# Fitting a nanobody to an alpha/beta hydrolase

The target is an alpha/beta hydrolase from Flavobacteriaceae, possibly a single domain of the full protein. The site of interest spans several strands, an adjoining loop and neighboring helices.

Target sequence: MKENKPKHQQSLEIPKVILFTARLFEKISPELATQFAMKLFTTPIRYKIPKREFEMDRNSQQELLEIPAIQKKVMLYQYGTGDKKVLLVHGWGGRGTQLVKIADEFLKMGYQVFSFDAPAHGKAPGKTSNMTEFIAAILEIEKKYGPFEYAVGHS

Starting nanobody (VHH) sequence: QVKLEESGGGSVQAGGSLRLSCAASGHTSRRYVMGWFRQVPGKEREGVARITFNGVYTWYADSVRDRFTISQDNAKNTVYLQMNSLKLEDTAIYYCTLAPWGSVPRTDTDGVWGQGTQVTVSS

Modelled complex:
């Protein structure tokens, strides 16, 4: 059996201009270099929706949801219908349809699937985010739409 | 204001079939889920079947899976519940429901309920 690199792996290449800029800032001021690095780590790249996610994207109910604790909005996805609910949480740089394969399995088991685009991801507004904002979104969604039988996250 | 009108209930012998209909009148400004709950007197209402407004997703309670089929006619704003191979335990009042997508209307006040239609299965 051959082992290949994952086909869906998103390659992260750091453009030479970013590396040069970071080194220039470090030469001028360590504070500028630190601020530049923090900006990079909190700014996700918005990738196109892959074909395998089109059905979930087309056939979900989608709406912007206010998250008061962070004064930001997320894009809420509601997929299928069911007696019980599951919440899916995408990984950094992902989107609310990222876990479509898991979503489809939960539909087969009779669950309604909820997911969301975190701030600055997918269709949600904003340019930056962090893990605290993912948690705040999860808590607000649980408050408004819970209880969920499971929550499943992507790393 | 949305109103729901159920029809098609009645009496049938075990093993028989019935088809329930629920027509929605009035305007809804949201995408919705329609479906059926049932209630045996003295017990809590339980979900039977649901269908999303676009007809793509359905859900069935385990007790009715493979015997009941929910369907819709969007042109008439009507959902149907085809109940086959009816059992004594299917005897209940069946309520049509309409709620915003993402709501589970068992105790939720933002859903609409019909007045109910009696289904009686006898041996």
């Amino acid at each position: 059996m051959k082992e290949n690199k994952p086909k869906h792996q998103q390659s992260l290449e750091i453009p030479k201009v970013i590396l040069f800029t970071a080194r220039l800032f470090e030469k001028i001021s360590p504070e500028l270099a630190t601020q530049f690095a923090m900006k990079l780590f909190t700014t996700p790249i918005r990738y196109k929706i892959p074909k395998r996610e089109f059905e979930m994207d087309r056939n979900s109910q989608q709406e912007l949801l206010e998250i008061p604790a962070i004064q930001k909005k997320v894009m809420l996805y509601q997929y299928g219908t069911g007696d019980k609910k599951v919440l899916l949480v995408h990984g950094w740089g992902g989107r609310g349809t990222q876990l479509v394969k898991i979503a489809d399995e939960f539909l087969k088991m009779g669950y309604q699937v909820f997911s969301f685009d975190a701030p600055a991801h997918g269709k949600a507004p904003g340019k930056t985010s962090n893990m605290t904002e993912f948690i705040a979104a999860i808590l607000e969604i649980e408050k408004k739409y819970g209880p969920f039988e499971y929550a499943v996250g992507h790393s | 204001q949305v109103k729901l009108e159920e029809s098609g209930g009645g009496s049938v012998q075990a093993g028989g079939s019935l088809r329930l209909s629920c027509a929605a009148s009035g305007h809804t400004s949201r995408r919705y889920v329609m479906g059926w709950f049932r209630q045996v007197p003295g017990k809590e209402r339980e979900g039977v079947a649901r269908i999303t407004f676009n007809g793509v997703y359905t859900w069935y309670a385990d007790s009715v899976r493979d015997r009941f089929t929910i369907s819709q006619d969007n042109a008439k704003n009507t959902v149907y519940l085809q109940m086959n191979s009816l059992k004594l335990e299917d005897t209940a009042i069946y309520y049509c429901t309409l709620a915003p997508w993402g709501s589970v209307p068992r105790t939720d006040t933002d859903g609409v309920w019909g007045q109910g239609t009696q289904v009686t299965v006898s041996s």

All structures and effects on binding described here come from computational prediction rather than laboratory measurement. Residues are numbered sequentially along each chain, without an antibody scheme.

All three binding loops take part at the start. In CDR1, R31 hydrogen-bonds to target Q61. In CDR2, R50 hydrogen-bonds to the backbone of target G82, T52 and W59 meet target T81, and Y57 lies against target N59, Y79, G80 and L107. In CDR3, W101 touches target Q61 and hydrogen-bonds to the backbone of target G80. Each mutant is made from, and compared with, the best design so far, called the parent.

## CDR2 and the surface around target Y79

In this binder, R50M, N54D and Y57F are predicted to reduce binding sharply. No reliable pose emerges, so the cause must be inferred: methionine cannot reproduce the hydrogen bond from R50 to target G82.

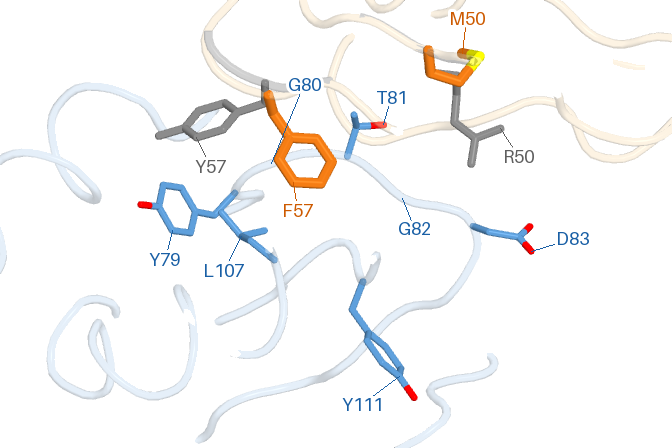
Y57F and R50M overlaid on the parent's pose near target Y79, G82 and L107, with old side chains gray, new ones orange and target residues blue. Each close-up shows one of several predicted models, with close polar atoms joined by dashes; the text goes by what most predictions agree on, which may be fewer bonds.

R31N, T52I and Y57D are expected to weaken binding greatly, and the mutant's position is uncertain. Aspartate puts a charge where a ring meets the hydrophobic target L107, while asparagine may be too short to reach target Q61.

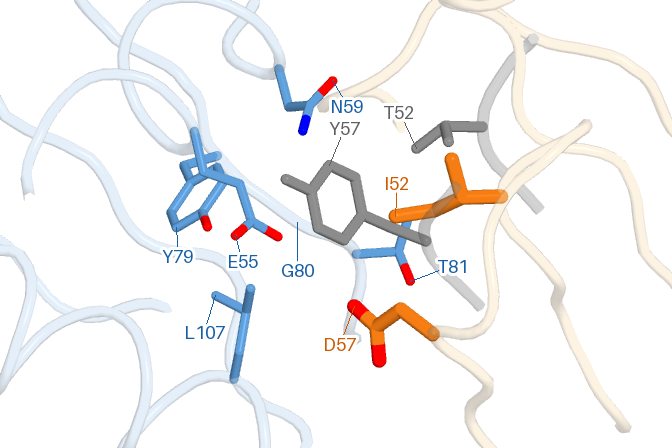
Y57D and T52I with target Y79, T81 and L107.

If R31K, T58R and G102N are applied, predicted binding falls steeply, with no dependable structure. Lysine keeps the charge of R31 but may miss its hydrogen bond to target Q61. The other mutations add bulk where the parent only grazes the target.

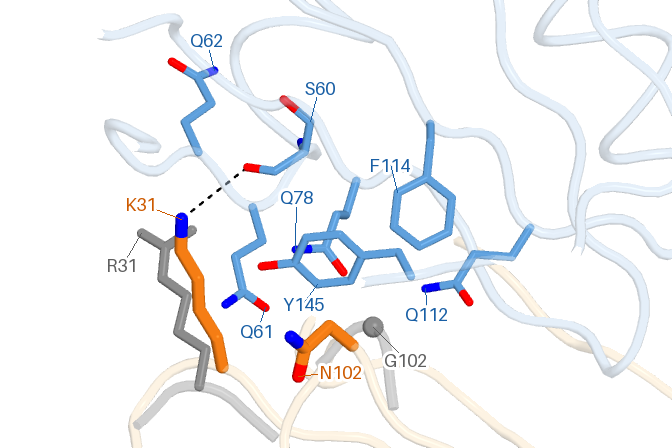
G102N and R31K with target Q61, Q78 and F114.

Per the model, T52H and Y57N lower affinity substantially, leaving the complex unresolved. Histidine may crowd target T81, and asparagine offers target Y79 and L107 much less surface than tyrosine does. The starting design remains the parent.

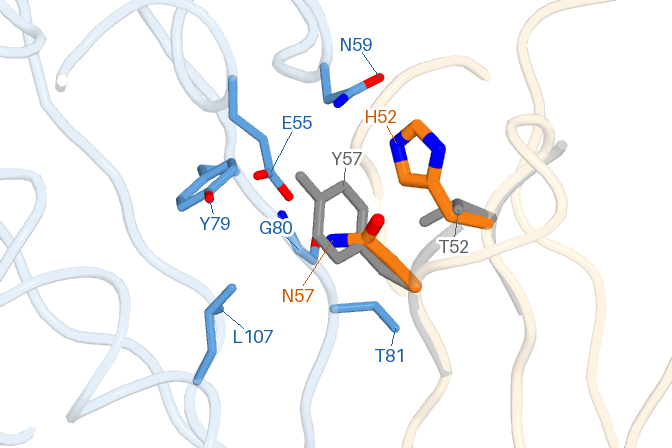
Y57N and T52H overlaid on the parent's pose near target Y79, T81 and L107.

## CDR3, CDR1 and the target's strands

For Y57R with G102W, computed binding is higher, and this mutant becomes the parent. R57 retains only the contact with target L107, but W102 rests against target F114 and Y145, and its backbone hydrogen-bonds to target K85. Binder R31 gains a salt bridge with target E63, while R50 loses its bond to target G82. The new contacts plausibly outweigh the losses, although neither mutation is tested alone.

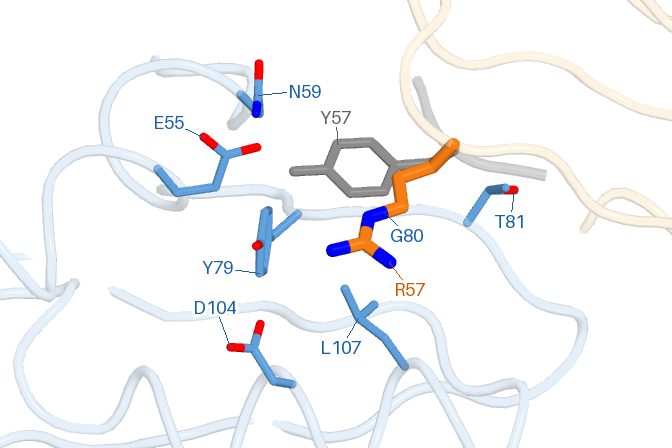
Y57R with target N59, Y79 and L107.

In this binder, V56A, W101Y and W102L greatly reduce predicted binding, and no trustworthy pose remains. All three shrink a contacting side chain. The parent's V56 touches target N59, and its paired tryptophans together cover target Q61, L76, Q78, F114 and Y145, so lost packing is a reasonable explanation.

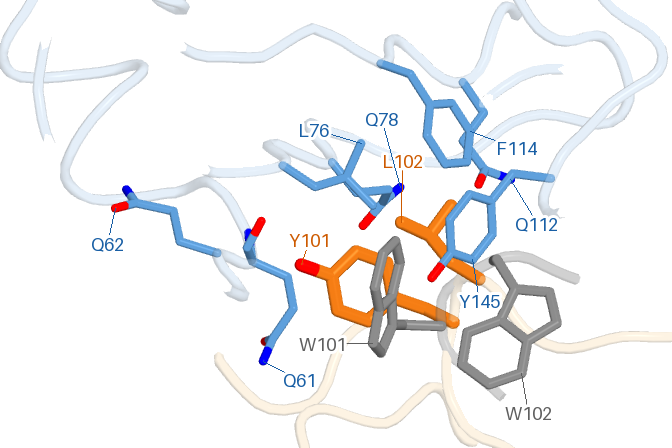
W101Y and W102L overlaid on the parent's pose near target L76, F114 and Y145.

R30S, R31N and S103R are expected to weaken binding severely. The mutant cannot be placed with confidence, but neutral N31 cannot keep the salt bridge to target E63. Binder R30 and S103 bond through their backbones to target Q61 and Q112, respectively, making those side-chain changes harder to interpret.

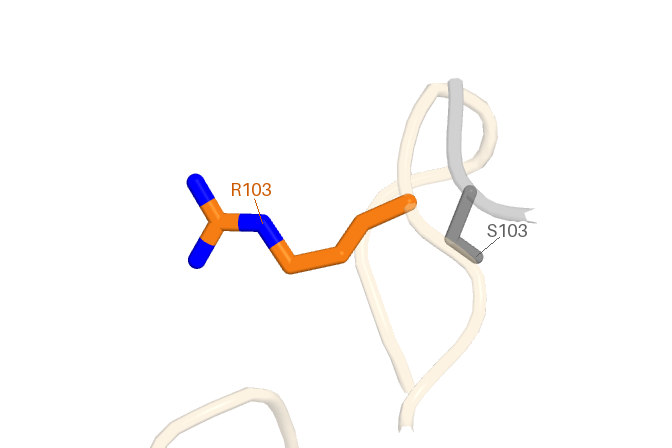
S103R overlaid on the parent's pose, with no target residue close enough to draw.

If R30F, F53H and N54R are applied, modelled binding drops far below the parent's, without a settled pose. Arginine may be too long to preserve the hydrogen bond from N54 to target N59. Histidine is also smaller and more polar than F53, which lies along target N59, S60 and Q61.

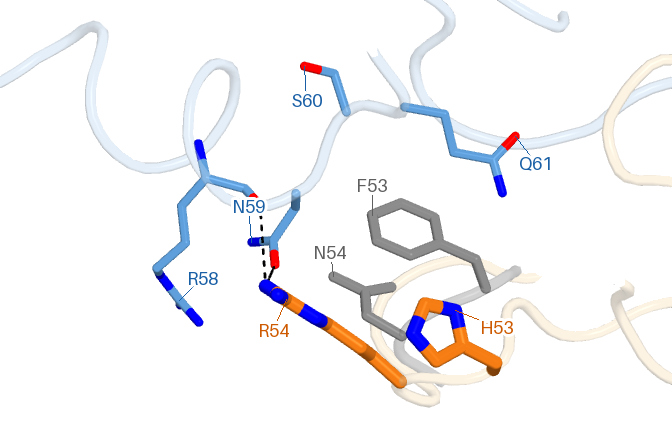
F53H and N54R with target R58, N59, S60 and Q61.

Per the model, R50I, R57Q and S103P lower affinity considerably and give no clear binding arrangement. Proline removes a backbone NH and restricts the loop, which could disrupt the bond from S103 to target Q112. Glutamine may also cover target L107 less well than arginine.

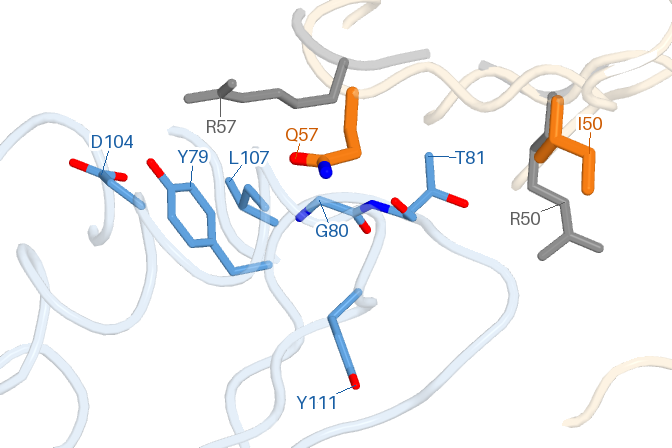
R57Q and R50I overlaid on the parent's pose near target Y79, T81 and L107.

## The target's G80 to D83 loop and its flanks

For T28I, R57Y and V104T, predicted binding is higher, and all three pass into the new parent. The restored Y57 again meets target N59, Y79, G80 and L107, now with a hydrogen bond to Y79. T104 keeps valine's shape and its contact with target D83 while adding a hydroxyl, which may suit that acidic neighbor. Binder R106 gains a backbone bond to the same aspartate, although F53 loses its packing. I28 makes no lasting contact, so its contribution is unexplained.

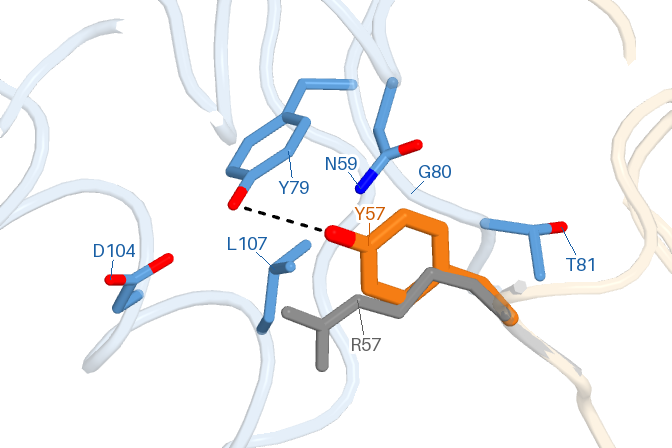
R57Y with target N59, Y79, G80 and L107.

In this binder, Y57Q and P105K are predicted to reduce binding markedly, and the pose becomes uncertain. Glutamine gives up the ring lying on target Y79 and L107. Lysine replaces a rigid proline against target G82 and may loosen CDR3.

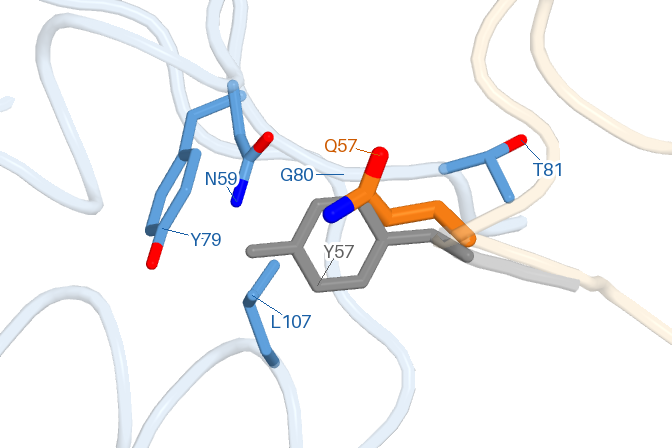
Y57Q overlaid on the parent's pose near target N59, Y79 and L107.

T52I and T58A are expected to weaken binding greatly. Here the binder shifts: I52 touches target G80 as well as T81, and binder R50 and F53 gain contacts, while A58 makes no steady one. However, the salt bridge from R31 to target E63 disappears, as do the contacts of N54 and Y57 with target N59. Extra local packing seems to come at the cost of interactions elsewhere.

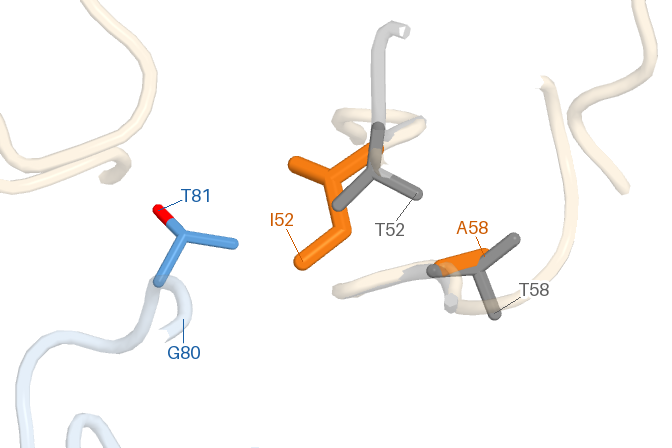
T52I and T58A with target G80 and T81, the parent overlaid on the mutant's pose.

If R30F, N54D and S103P are applied, computed binding goes down sharply, with no reliable complex to inspect. Aspartate lacks the side-chain donor that N54 may use to bond with target N59, and proline again threatens the backbone bond to target Q112.

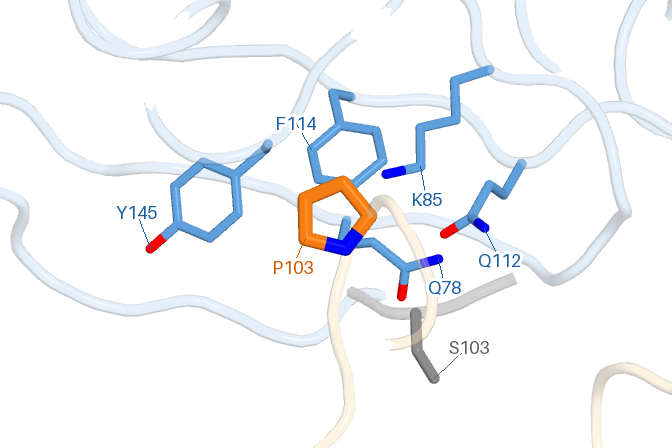
S103P overlaid on the parent's pose near target K85, Q112 and F114.

Per the model, R50E, N54S and T104H lower affinity substantially, and the placement is unclear. Glutamate reverses a charge near the loop carrying target D83, where histidine also adds bulk. Serine may fall short of target N59.

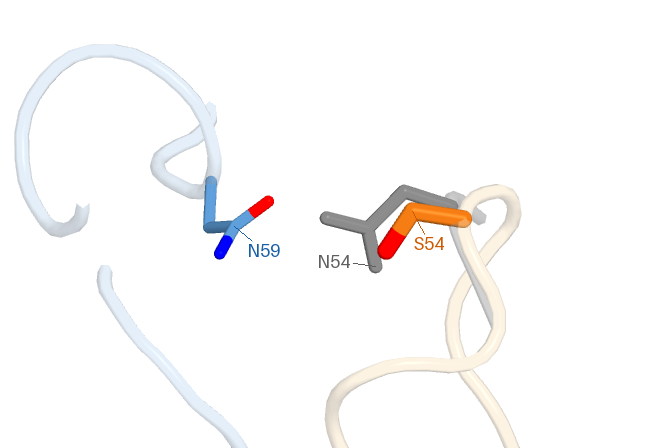
N54S overlaid on the parent's pose beside target N59.

For V33N, Y57L and W102G, modelled binding is higher, making this mutant the parent. Whereas V33 has no steady contact, N33 hydrogen-bonds to target Q61. L57 loses tyrosine's hydrogen bond and its contact with target N59 but still fits against target Y79, G80 and L107. G102 gives up the aromatic packing yet keeps the backbone bond to target K85, suggesting that the large ring is dispensable in this setting. Binder R31, R50 and T52 also gain packing, so the credit cannot go to any one mutation.

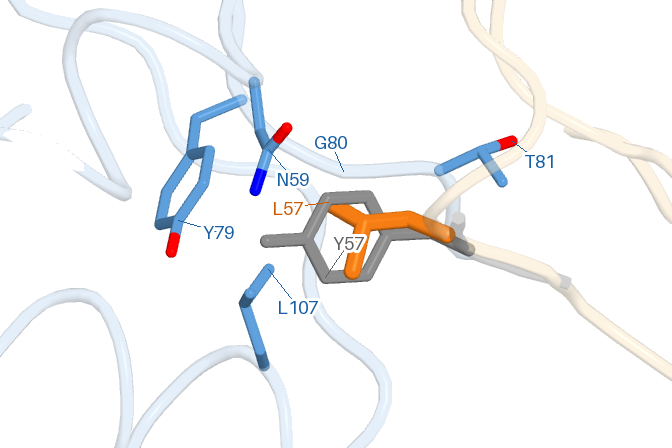
Y57L with target Y79, G80 and L107.

In this binder, Y32F, R50F and T104Y strongly reduce predicted binding and yield no convincing pose. Rings at binder positions 50 and 104 may fit poorly against the polar target residues T81 and D83. Binder Y32 only brushes target Q61, so its contacts explain little.

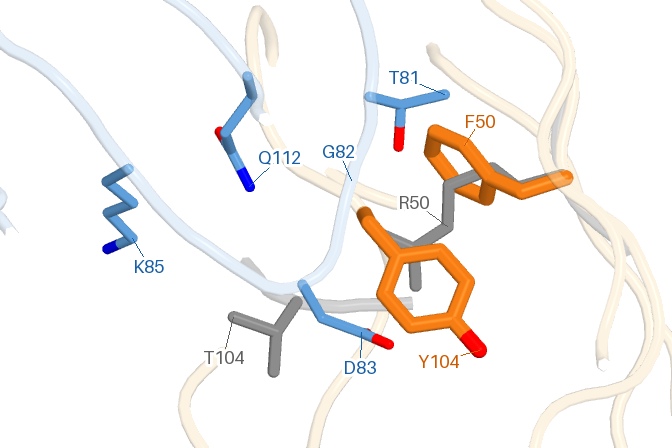
T104Y and R50F overlaid on the parent's pose near target T81, D83 and K85.

T52L, G102N and P105N are expected to weaken binding severely, with the pose left in doubt. Leucine may crowd target G80 and T81. The asparagines replace a flexible glycine and a rigid proline, possibly reshaping CDR3 where it meets target G82, D83 and K85.

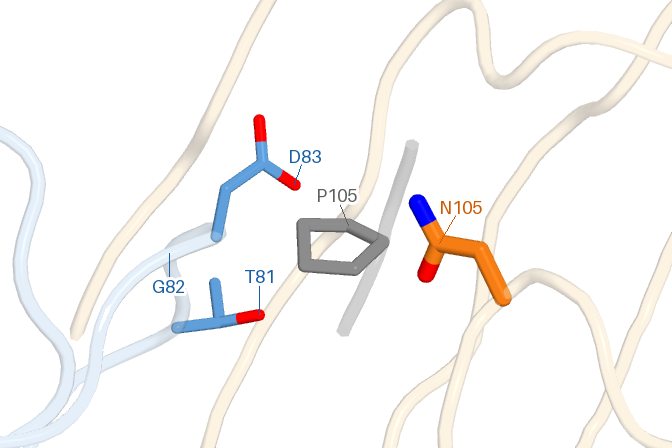
P105N overlaid on the parent's pose near target T81, G82 and D83.

## The interface as a whole

The best design carries T28I, V33N, Y57L and V104T relative to the start, with position 102 back at glycine. Its predicted binding is far better than the starting nanobody's, and its interface is modelled with confidence.

Final sequence: QVKLEESGGGSVQAGGSLRLSCAASGHISRRYNMGWFRQVPGKEREGVARITFNGVLTWYADSVRDRFTISQDNAKNTVYLQMNSLKLEDTAIYYCTLAPWGSTPRTDTDGVWGQGTQVTVSS

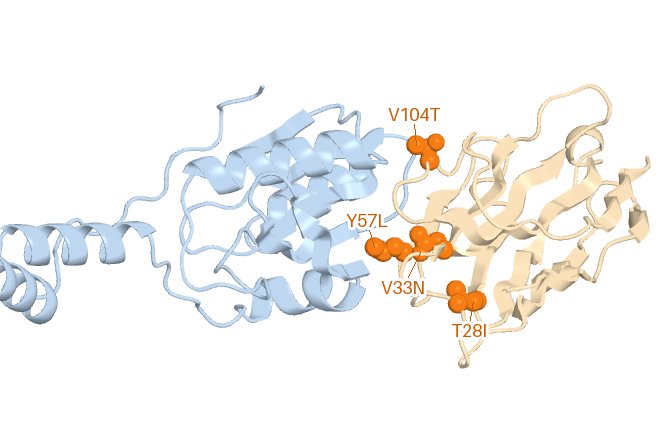
The final complex, with the target pale blue, the binder pale orange and side chains that differ from the start as orange spheres.

The predictions favor polar partners along the target's N59 to E63 stretch: binder N54 for target N59, N33 for target Q61, and a positively charged R31 for target E63. They also favor a broad aromatic W101 across the strands and substantial nonpolar surface at binder position 57, facing target Y79 and L107. Leucine serves there, and tyrosine and arginine also appear in improved mutants, whereas aspartate, asparagine and glutamine appear only in weaker ones.

Around the target loop, the favored binder keeps R50, a small T52 and W59 against target T81, with a compact T104, P105 and a salt-bridging R106 at target D83. Binder G102 and S103 supply backbone bonds to target K85 and Q112. The predictions argue against enlarging binder positions 52 or 104, placing proline at 103, or replacing R31, R50, N54 or P105. Because every mutant combines mutations, each of these single-position preferences remains an inference.